Side-chain swaps in an antibody Fv designed against a Pseudoxanthomonas histidine kinase

The starting design is an antibody Fv modelled against a mostly helical surface of a histidine kinase from Pseudoxanthomonas. The target sequence may represent a single domain of that protein.

Target: MSRPQDEELLLHELRNRINMIGFALHAYRRDQDPAHLDELHDAYEAAVDLLGRLDSHRRPAPKGGSAETPRPTGQA

Starting design: VH: QVQLVQSGAEVKKPGASVKVSCKASGYLSEDSKIHWVRQAPGQRLEWMGWIMFYFGLPRYSQKFQDRVTITRDTSTTTAYMELSSLRSEDTAVYYCALSNSGDSGHGMPIWGQGTMVTVSS VL: DIVMTQSPDSLAVSLGERATINCKSSQSLFVPNMGKNYLAWYQQKPGQPPNLLIYWASTRASGVPDRFSGSGSGTDFTLTISSLQAEDVAVYYCHQSYGRTLTFGGGTKVEIK

The two are predicted to dock like this:
Amino acid sequence: MSRPQDEELLLHELRNRINMIGFALHAYRRDQDPAHLDELHDAYEAAVDLLGRLDSHRRPAPKGGSAETPRPTGQA
Amino acid sequence: QVQLVQSGAEVKKPGASVKVSCKASGYLSEDSKIHWVRQAPGQRLEWMGWIMFYFGLPRYSQKFQDRVTITRDTSTTTAYMELSSLRSEDTAVYYCALSNSGDSGHGMPIWGQGTMVTVSS
Amino acid sequence: DIVMTQSPDSLAVSLGERATINCKSSQSLFVPNMGKNYLAWYQQKPGQPPNLLIYWASTRASGVPDRFSGSGSGTDFTLTISSLQAEDVAVYYCHQSYGRTLTFGGGTKVEIK
Repeated sequence: MSRPQDEELLLHELRNRINMIGFALHAYRRDQDPAHLDELHDAYEAAVDLLGRLDSHRRPAPKGGSAETPRPTGQA
Repeated sequence: QVQLVQSGAEVKKPGASVKVSCKASGYLSEDSKIHWVRQAPGQRLEWMGWIMFYFGLPRYSQKFQDRVTITRDTSTTTAYMELSSLRSEDTAVYYCALSNSGDSGHGMPIWGQGTMVTVSS
Repeated sequence: DIVMTQSPDSLAVSLGERATINCKSSQSLFVPNMGKNYLAWYQQKPGQPPNLLIYWASTRASGVPDRFSGSGSGTDFTLTISSLQAEDVAVYYCHQSYGRTLTFGGGTKVEIK
């Protein structure tokens, strides 16, 4: 029940981080104020964290005794 | 013109947490930041952090990062600052302030009225 | 963190005379691409929040009287009140927004002599 709702909240936050990256990049291209680079970096690190948390929500837990090596799924 | 209205005074015991609200009236631009700044009696102003309001990403002062959480609610146009593990030296007036320029050099032209937080046993 | 040092700690000035407040930063606040110093001055009266006076070291904020002026560049900055009025009795803070962490000076209390 809460798992799809938790994923939706993480996706919403991820979209906000991507939007912030875009905003900071455009602002930096305009004036090259280093404060925009700090904002961009902060948003990038947060987006990477959110992607890791989303990946944990989508990967099934390994069944006991499985010897299969998980393959990374492509980001789409 | 935007106004910032903060929640009322709080009295807390050591070890508790406090959450102060800051409601913005009027328009906030896409790049608006809500800052939190405190001032202990007779002491200088001390920046605690900000949140980029619509993006929802906070930045914290190193001094406070382990104890402060800054959040916001876009539906009520309200920012929050929560300080945990309170000590007597956290007794201060806590201000929110707004900056919303395209560069960080414009300062903070708009301030809330302040919220007194008293921590005593 | 960028350390902001104000001097003097307090200052008594006769009505109508000049008040001068100094602020020194531990590193340059000049942003070459913007051509600006990221230094601001705030006025704070008892029981009130701070009020922005000056930004970019020398630009007056909206509604601030002409008697307030800022000057300086790099690490050394000055706030001048050219003709002190009774309502100018306050504590004045410099503030930098160049660094990742924003910091204030220790304040300068201005009183009527």

All structures and outcomes here are computed, and none has been confirmed by experiment. Residues are numbered sequentially along each chain, without an antibody numbering scheme.

The heavy chain covers a hydrophobic patch around target M20 and F23. In CDR-H2, F55 lies against target N19, M20 and F23 and makes a backbone hydrogen bond to R17. Heavy-chain M52 touches target M20 and E39, and heavy-chain L57 fits among target R17, M20, D42 and A43. From CDR-H1, E30 and D31 rest on target F23.

Nearby acids meet basic partners: target E39 forms a salt bridge with heavy-chain K33, and target D42 with both heavy-chain R59 and light-chain R100. CDR-L1 faces a short target loop and its flanks. There, light-chain V31 touches target P34, light-chain M34 touches target D31 and D33, and light-chain N33 and Y38 hydrogen-bond to the backbone of target Q32 and to target D33, respectively. Each trial modifies the best design so far, called the template, and is compared with it.

Trial 1 combines heavy-chain G56E with light-chain N33I, and predicted binding is greatly reduced. In the template, G56 only grazes target R17, while N33 bonds to the backbone of target Q32. The variant has no reliable pose, so its contacts are unknown. An isoleucine side chain cannot hydrogen-bond, and glutamate may crowd the CDR-H2 turn, so either swap could be responsible.

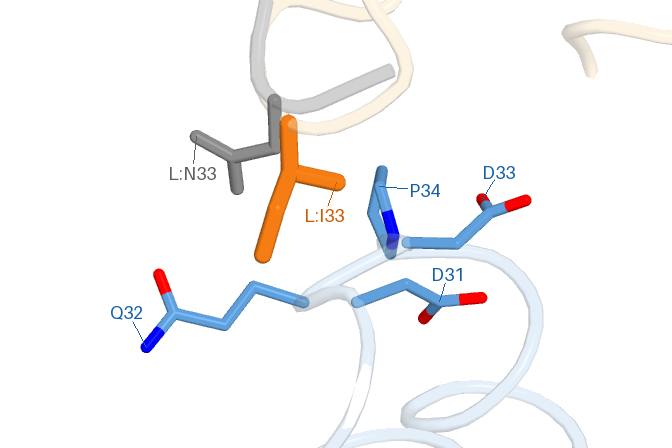
Light-chain N33I is overlaid on the template's pose near target D31, Q32, D33 and P34, with the old side chain gray, the new one orange and the target residues blue. The close-ups each come from a single predicted structure, whose polar contacts are dashed; only those that persist from model to model count as bonds in the text.

Trial 2 makes light-chain Y38G, and the predicted effect is positive. Glycine gives up the tyrosine's packing and hydrogen bond with target D33, but heavy-chain H106 now bonds to that aspartate, and light-chain N33 gains a hydrogen bond to target Y28. Removing the ring may let neighbouring loops settle differently in this sequence. The variant becomes the template.

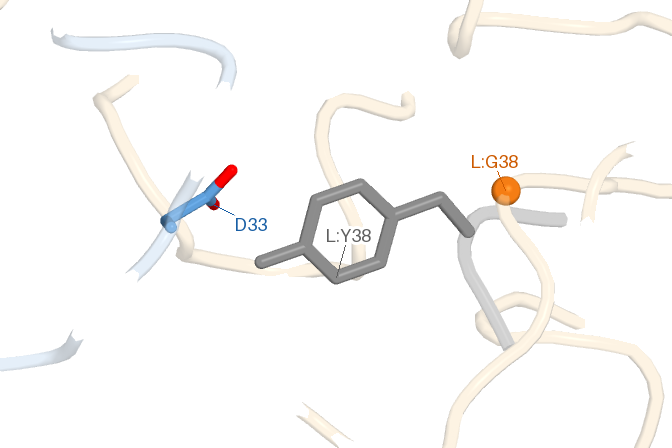
Light-chain Y38G is shown beside target D33.

Trial 3 pairs heavy-chain D31E with light-chain M34R, and predicted affinity increases. The longer glutamate stays against target F23 and also reaches target R30 to form a salt bridge. The methionine touches only target D33 in the template, whereas arginine packs and forms salt bridges with both target D31 and D33.

Both swaps supply complementary charge, and their contributions cannot be separated. Together they apparently outweigh the loss of the heavy-chain H106 hydrogen bond and the approach of acidic heavy-chain D103 to the same two aspartates. Both are carried forward.

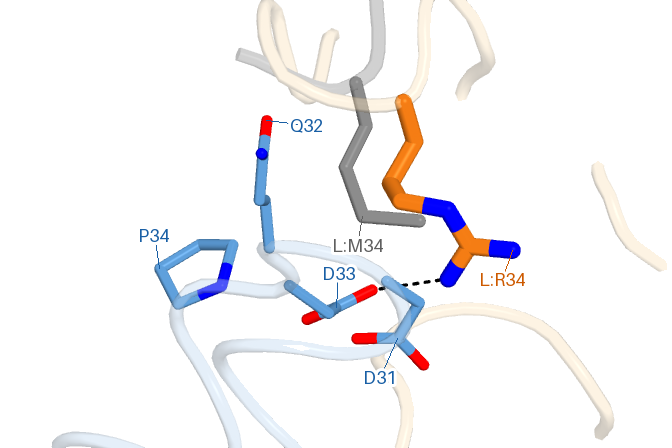
Light-chain M34R is shown with target D31, Q32, D33 and P34.

Trial 4 introduces light-chain P32S, giving a variant that is less likely to bind, by the model. Neither residue has a lasting contact with the target, so contacts do not explain the result. Proline restricts the backbone and may help hold CDR-L1 in shape. The template keeps it.

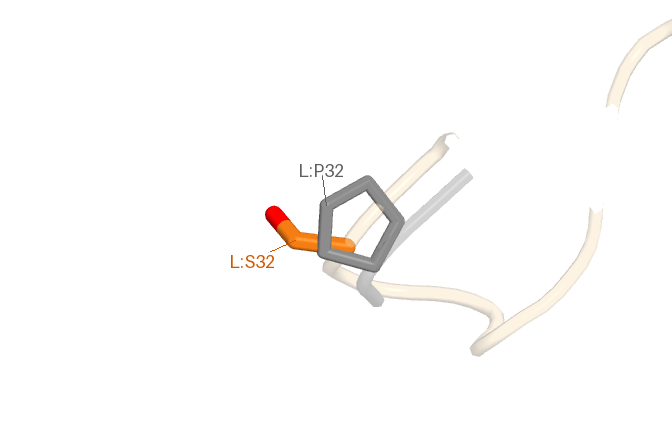
Light-chain P32S is shown with no target residue near enough to draw.

In trial 5, light-chain R100K, predicted affinity decreases sharply. Lysine in this CDR-L3 position preserves the salt bridge to target D42 and adds contact with target D38, but light-chain N33 loses its bond to the backbone of target Q32. Charge alone seems insufficient here. Arginine's flat guanidinium group may set a geometry on which other light-chain contacts depend.

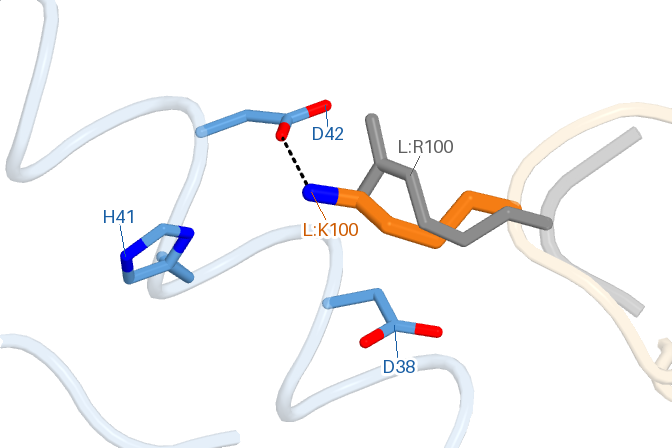
Light-chain R100K is shown with target D38, H41 and D42.

Trial 6 joins heavy-chain E31F to light-chain R34G, and the result is expected to be a much weaker binder. It cannot be placed on the target with confidence. Phenylalanine cannot replace the glutamate's salt bridge to target R30, and glycine has no side chain to offer target D31 and D33. Losing charge pairing at both sites is a plausible cause.

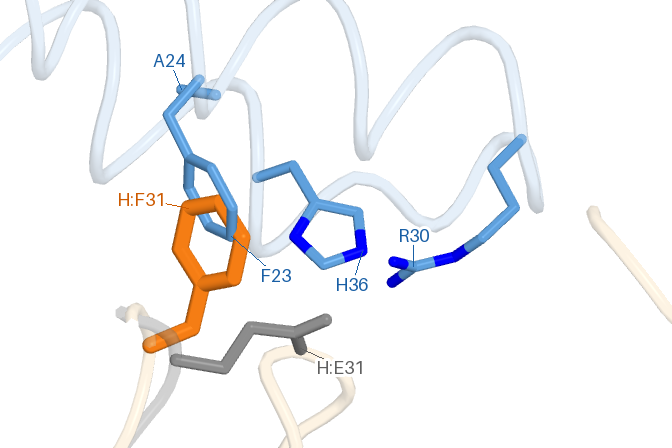
Heavy-chain E31F is overlaid on the template's pose near target F23, A24, R30 and H36.

Trial 7 tests heavy-chain K33H with light-chain R34N, and the predicted effect is strongly negative. Histidine, shorter and usually neutral, turns the salt bridge with target E39 into a hydrogen bond. Asparagine keeps none of the arginine's contacts with target D31 and D33, and light-chain N33 loses its bond to target Q32. New packing of heavy-chain W50 against target E39 apparently cannot offset the two missing charges.

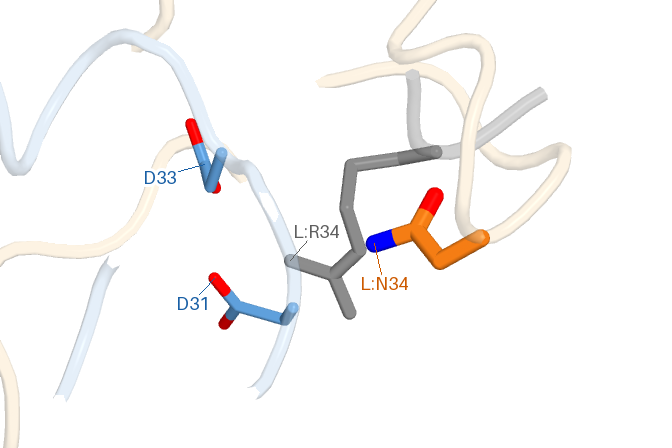
Light-chain R34N is shown with target D31 and D33.

Trial 8 makes heavy-chain L57R/R59K, and predicted binding is much reduced. No dependable pose emerges. Arginine at position 57 would put a charge where leucine touches target M20 and A43, close to the positive target R17. Lysine at position 59 keeps its charge but may pair less well with target D42. The trial does not distinguish these explanations.

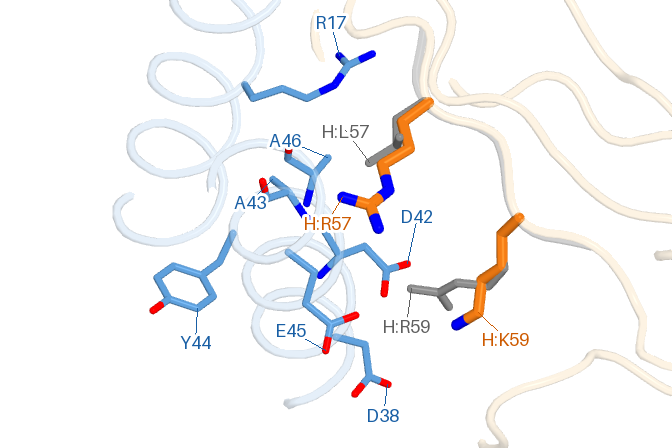
Heavy-chain L57R/R59K is overlaid on the template's pose near target R17, D38, D42, A43 and A46.

With heavy-chain G56P in trial 9, the design is far less likely to bind, by the model. The glycine has only marginal contact with target R17, yet replacing it leaves the pose uncertain. It lies between heavy-chain F55 and L57 and may permit a turn that positions both. A need for glycine's backbone freedom would also fit trial 1.

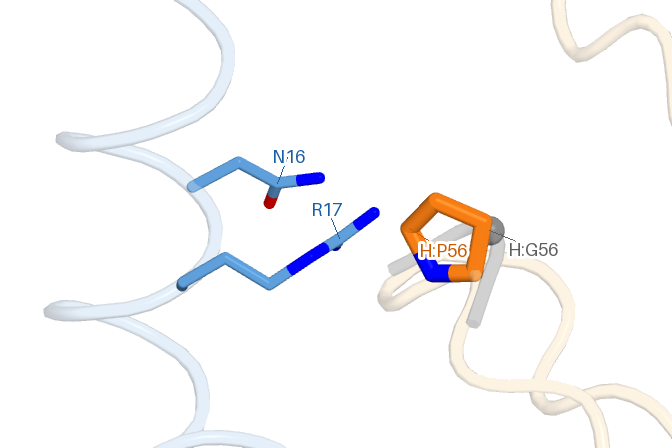
Heavy-chain G56P is overlaid on the template's pose beside target N16 and R17.

Trial 10 combines heavy-chain Y54T with light-chain G38Y, and predicted binding is improved. Threonine gives up a glancing contact with target N16, while the restored tyrosine again packs against and hydrogen-bonds to target D33. Heavy-chain M52 gains contact with target F23. Heavy-chain D103 draws away from target D31 and stops packing against target D33, which also loses a backbone hydrogen bond from heavy-chain S104.

Fuller hydrophobic packing and less repulsion may explain the gain, though neither swap can be credited alone. Since removing the same tyrosine helps in trial 2, its value may depend on the surrounding sequence. Both swaps enter the template.

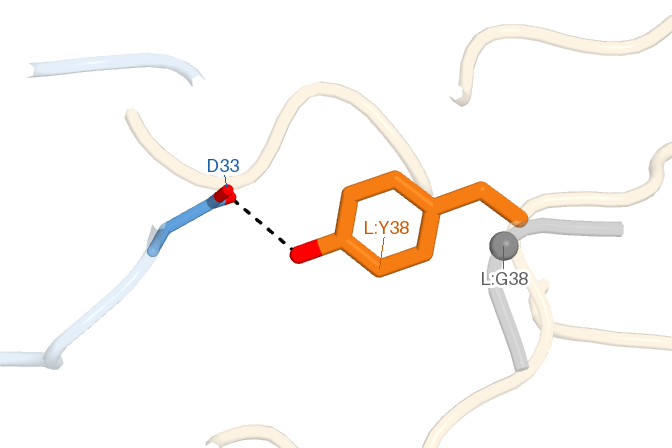
Light-chain G38Y is shown beside target D33.

Trial 11 pairs heavy-chain F55E with light-chain Y38R, and predicted affinity decreases steeply. Glutamate retains the backbone bond to target R17 and contact with M20, but loses N19 and F23. The pose shifts, taking heavy-chain E30 and E31 off target F23 and breaking the salt bridge to target R30. Light-chain R38 and R34 form salt bridges with target D33 and D31, respectively, but these seem a poor exchange for the disrupted heavy-chain contacts.

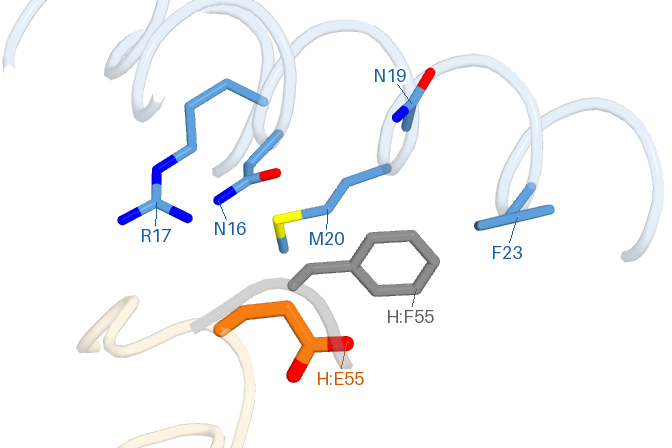
Heavy-chain F55E is shown with target N16, R17, N19, M20 and F23.

Trial 12 introduces heavy-chain G102L with light-chain Y38A, and the predicted effect is large and negative. In CDR-H3, leucine contacts target F23 in place of the glycine's backbone hydrogen bond to target H36. Alanine loses the tyrosine's hold on target D33, and the pose shifts. Because a small residue at light-chain position 38 is tolerated in trial 2, the leucine's bulk is a reasonable suspect, although that comparison involves a different template.

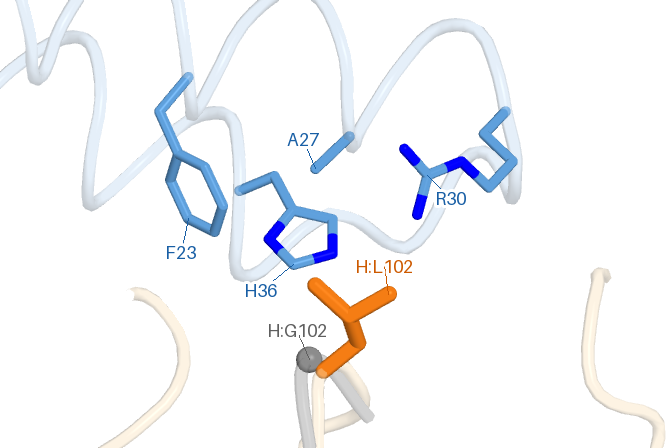
Heavy-chain G102L is shown with target F23, A27, R30 and H36.

Trial 13, heavy-chain E31D/P58T, is expected to give a far weaker binder. Aspartate still touches target F23 but no longer bridges to R30. Position 58 has no stable target contact with either residue, yet nearby heavy-chain M52 loses target F23 and E39, and heavy-chain L57 loses target R17. Heavy-chain W50 gains contact with target E39, and light-chain R34 a salt bridge to target D33. The shorter acid, a loosened CDR-H2 or both may outweigh these gains.

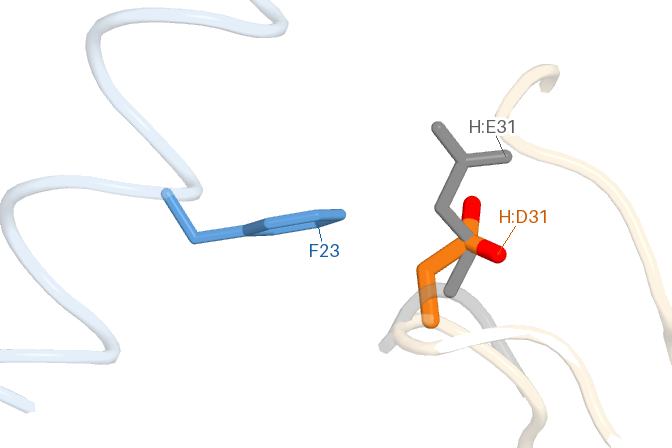
Heavy-chain E31D is shown beside target F23, with the template overlaid on the variant's pose.

Trial 14 makes heavy-chain L57P/D103Y, and predicted binding is severely reduced. Tyrosine would remove a like charge near target D33, but without a trustworthy pose any benefit is hidden. Proline would sacrifice much of the leucine's packing against target R17, M20, D42 and A43, and could distort CDR-H2.

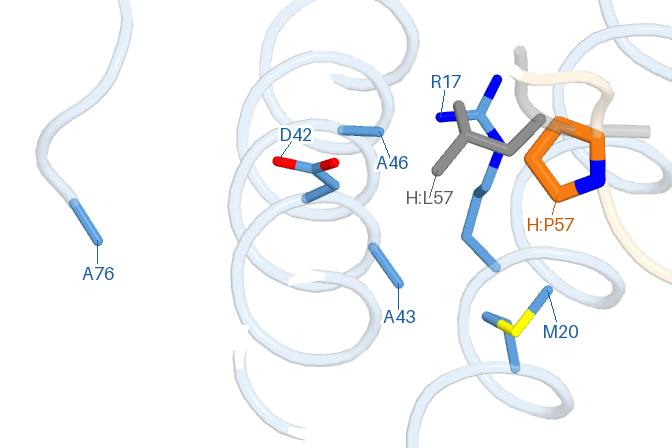
Heavy-chain L57P is shown with target R17, M20, D42, A43 and A46.

Trial 15 tests heavy-chain F55W/P58L, and predicted affinity decreases greatly. Tryptophan keeps the phenylalanine's contacts and adds a backbone hydrogen bond to target N16, while position 58 still makes no lasting contact. Heavy-chain S104 regains its bond to target D33. However, heavy-chain M52 leaves target F23, and heavy-chain L57 trades target R17 and A43 for E39. The larger ring may displace its neighbours, or the loop may need its proline, as trial 13 also suggests.

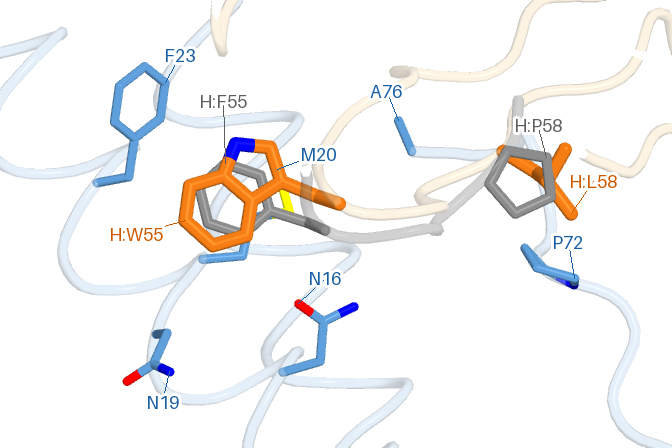
Heavy-chain F55W/P58L is shown with target N16, N19, M20 and F23.

The best design overall is the template from trial 10. It differs from the start by heavy-chain D31E/Y54T and light-chain M34R, with light-chain Y38 restored. Its interface is modelled with confidence, and its predicted binding is greatly improved over the starting design.

Final design: VH: QVQLVQSGAEVKKPGASVKVSCKASGYLSEESKIHWVRQAPGQRLEWMGWIMFTFGLPRYSQKFQDRVTITRDTSTTTAYMELSSLRSEDTAVYYCALSNSGDSGHGMPIWGQGTMVTVSS VL: DIVMTQSPDSLAVSLGERATINCKSSQSLFVPNRGKNYLAWYQQKPGQPPNLLIYWASTRASGVPDRFSGSGSGTDFTLTISSLQAEDVAVYYCHQSYGRTLTFGGGTKVEIK

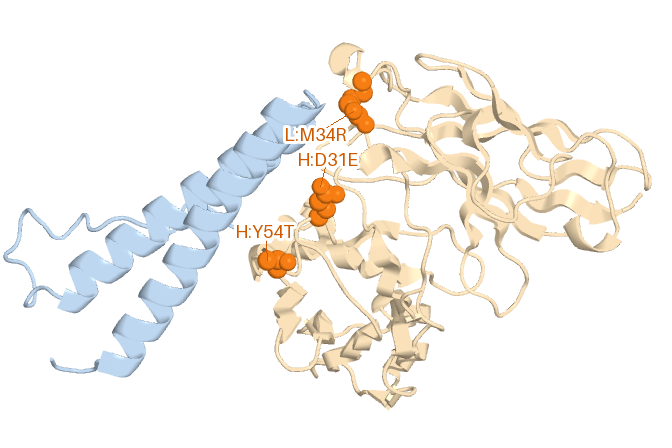
The final complex is shown with the target pale blue, the binder pale orange and the side chains that differ from the start as orange spheres.

The predictions favor a binder that covers target M20 and F23 with closely fitted hydrophobic side chains, here heavy-chain M52, F55 and L57. Around that patch they favor complementary charges with enough reach: heavy-chain E31 for target R30, heavy-chain K33 for target E39, and arginines at heavy-chain 59 and light-chain 100 for target D42. At the acidic target loop they favor light-chain R34, which rests against target D31 and D33 although its salt bridges vary between models, together with hydrogen bonds from light-chain N33 and, less strictly, Y38.

The predictions also favor keeping the residues that probably shape the loops, namely heavy-chain G56 and light-chain P32 and, on the evidence of paired swaps only, heavy-chain P58 and G102. They argue against putting charge or extra bulk into the hydrophobic patch, shortening or neutralizing the charged partners, and treating lysine as equivalent to arginine opposite target D42.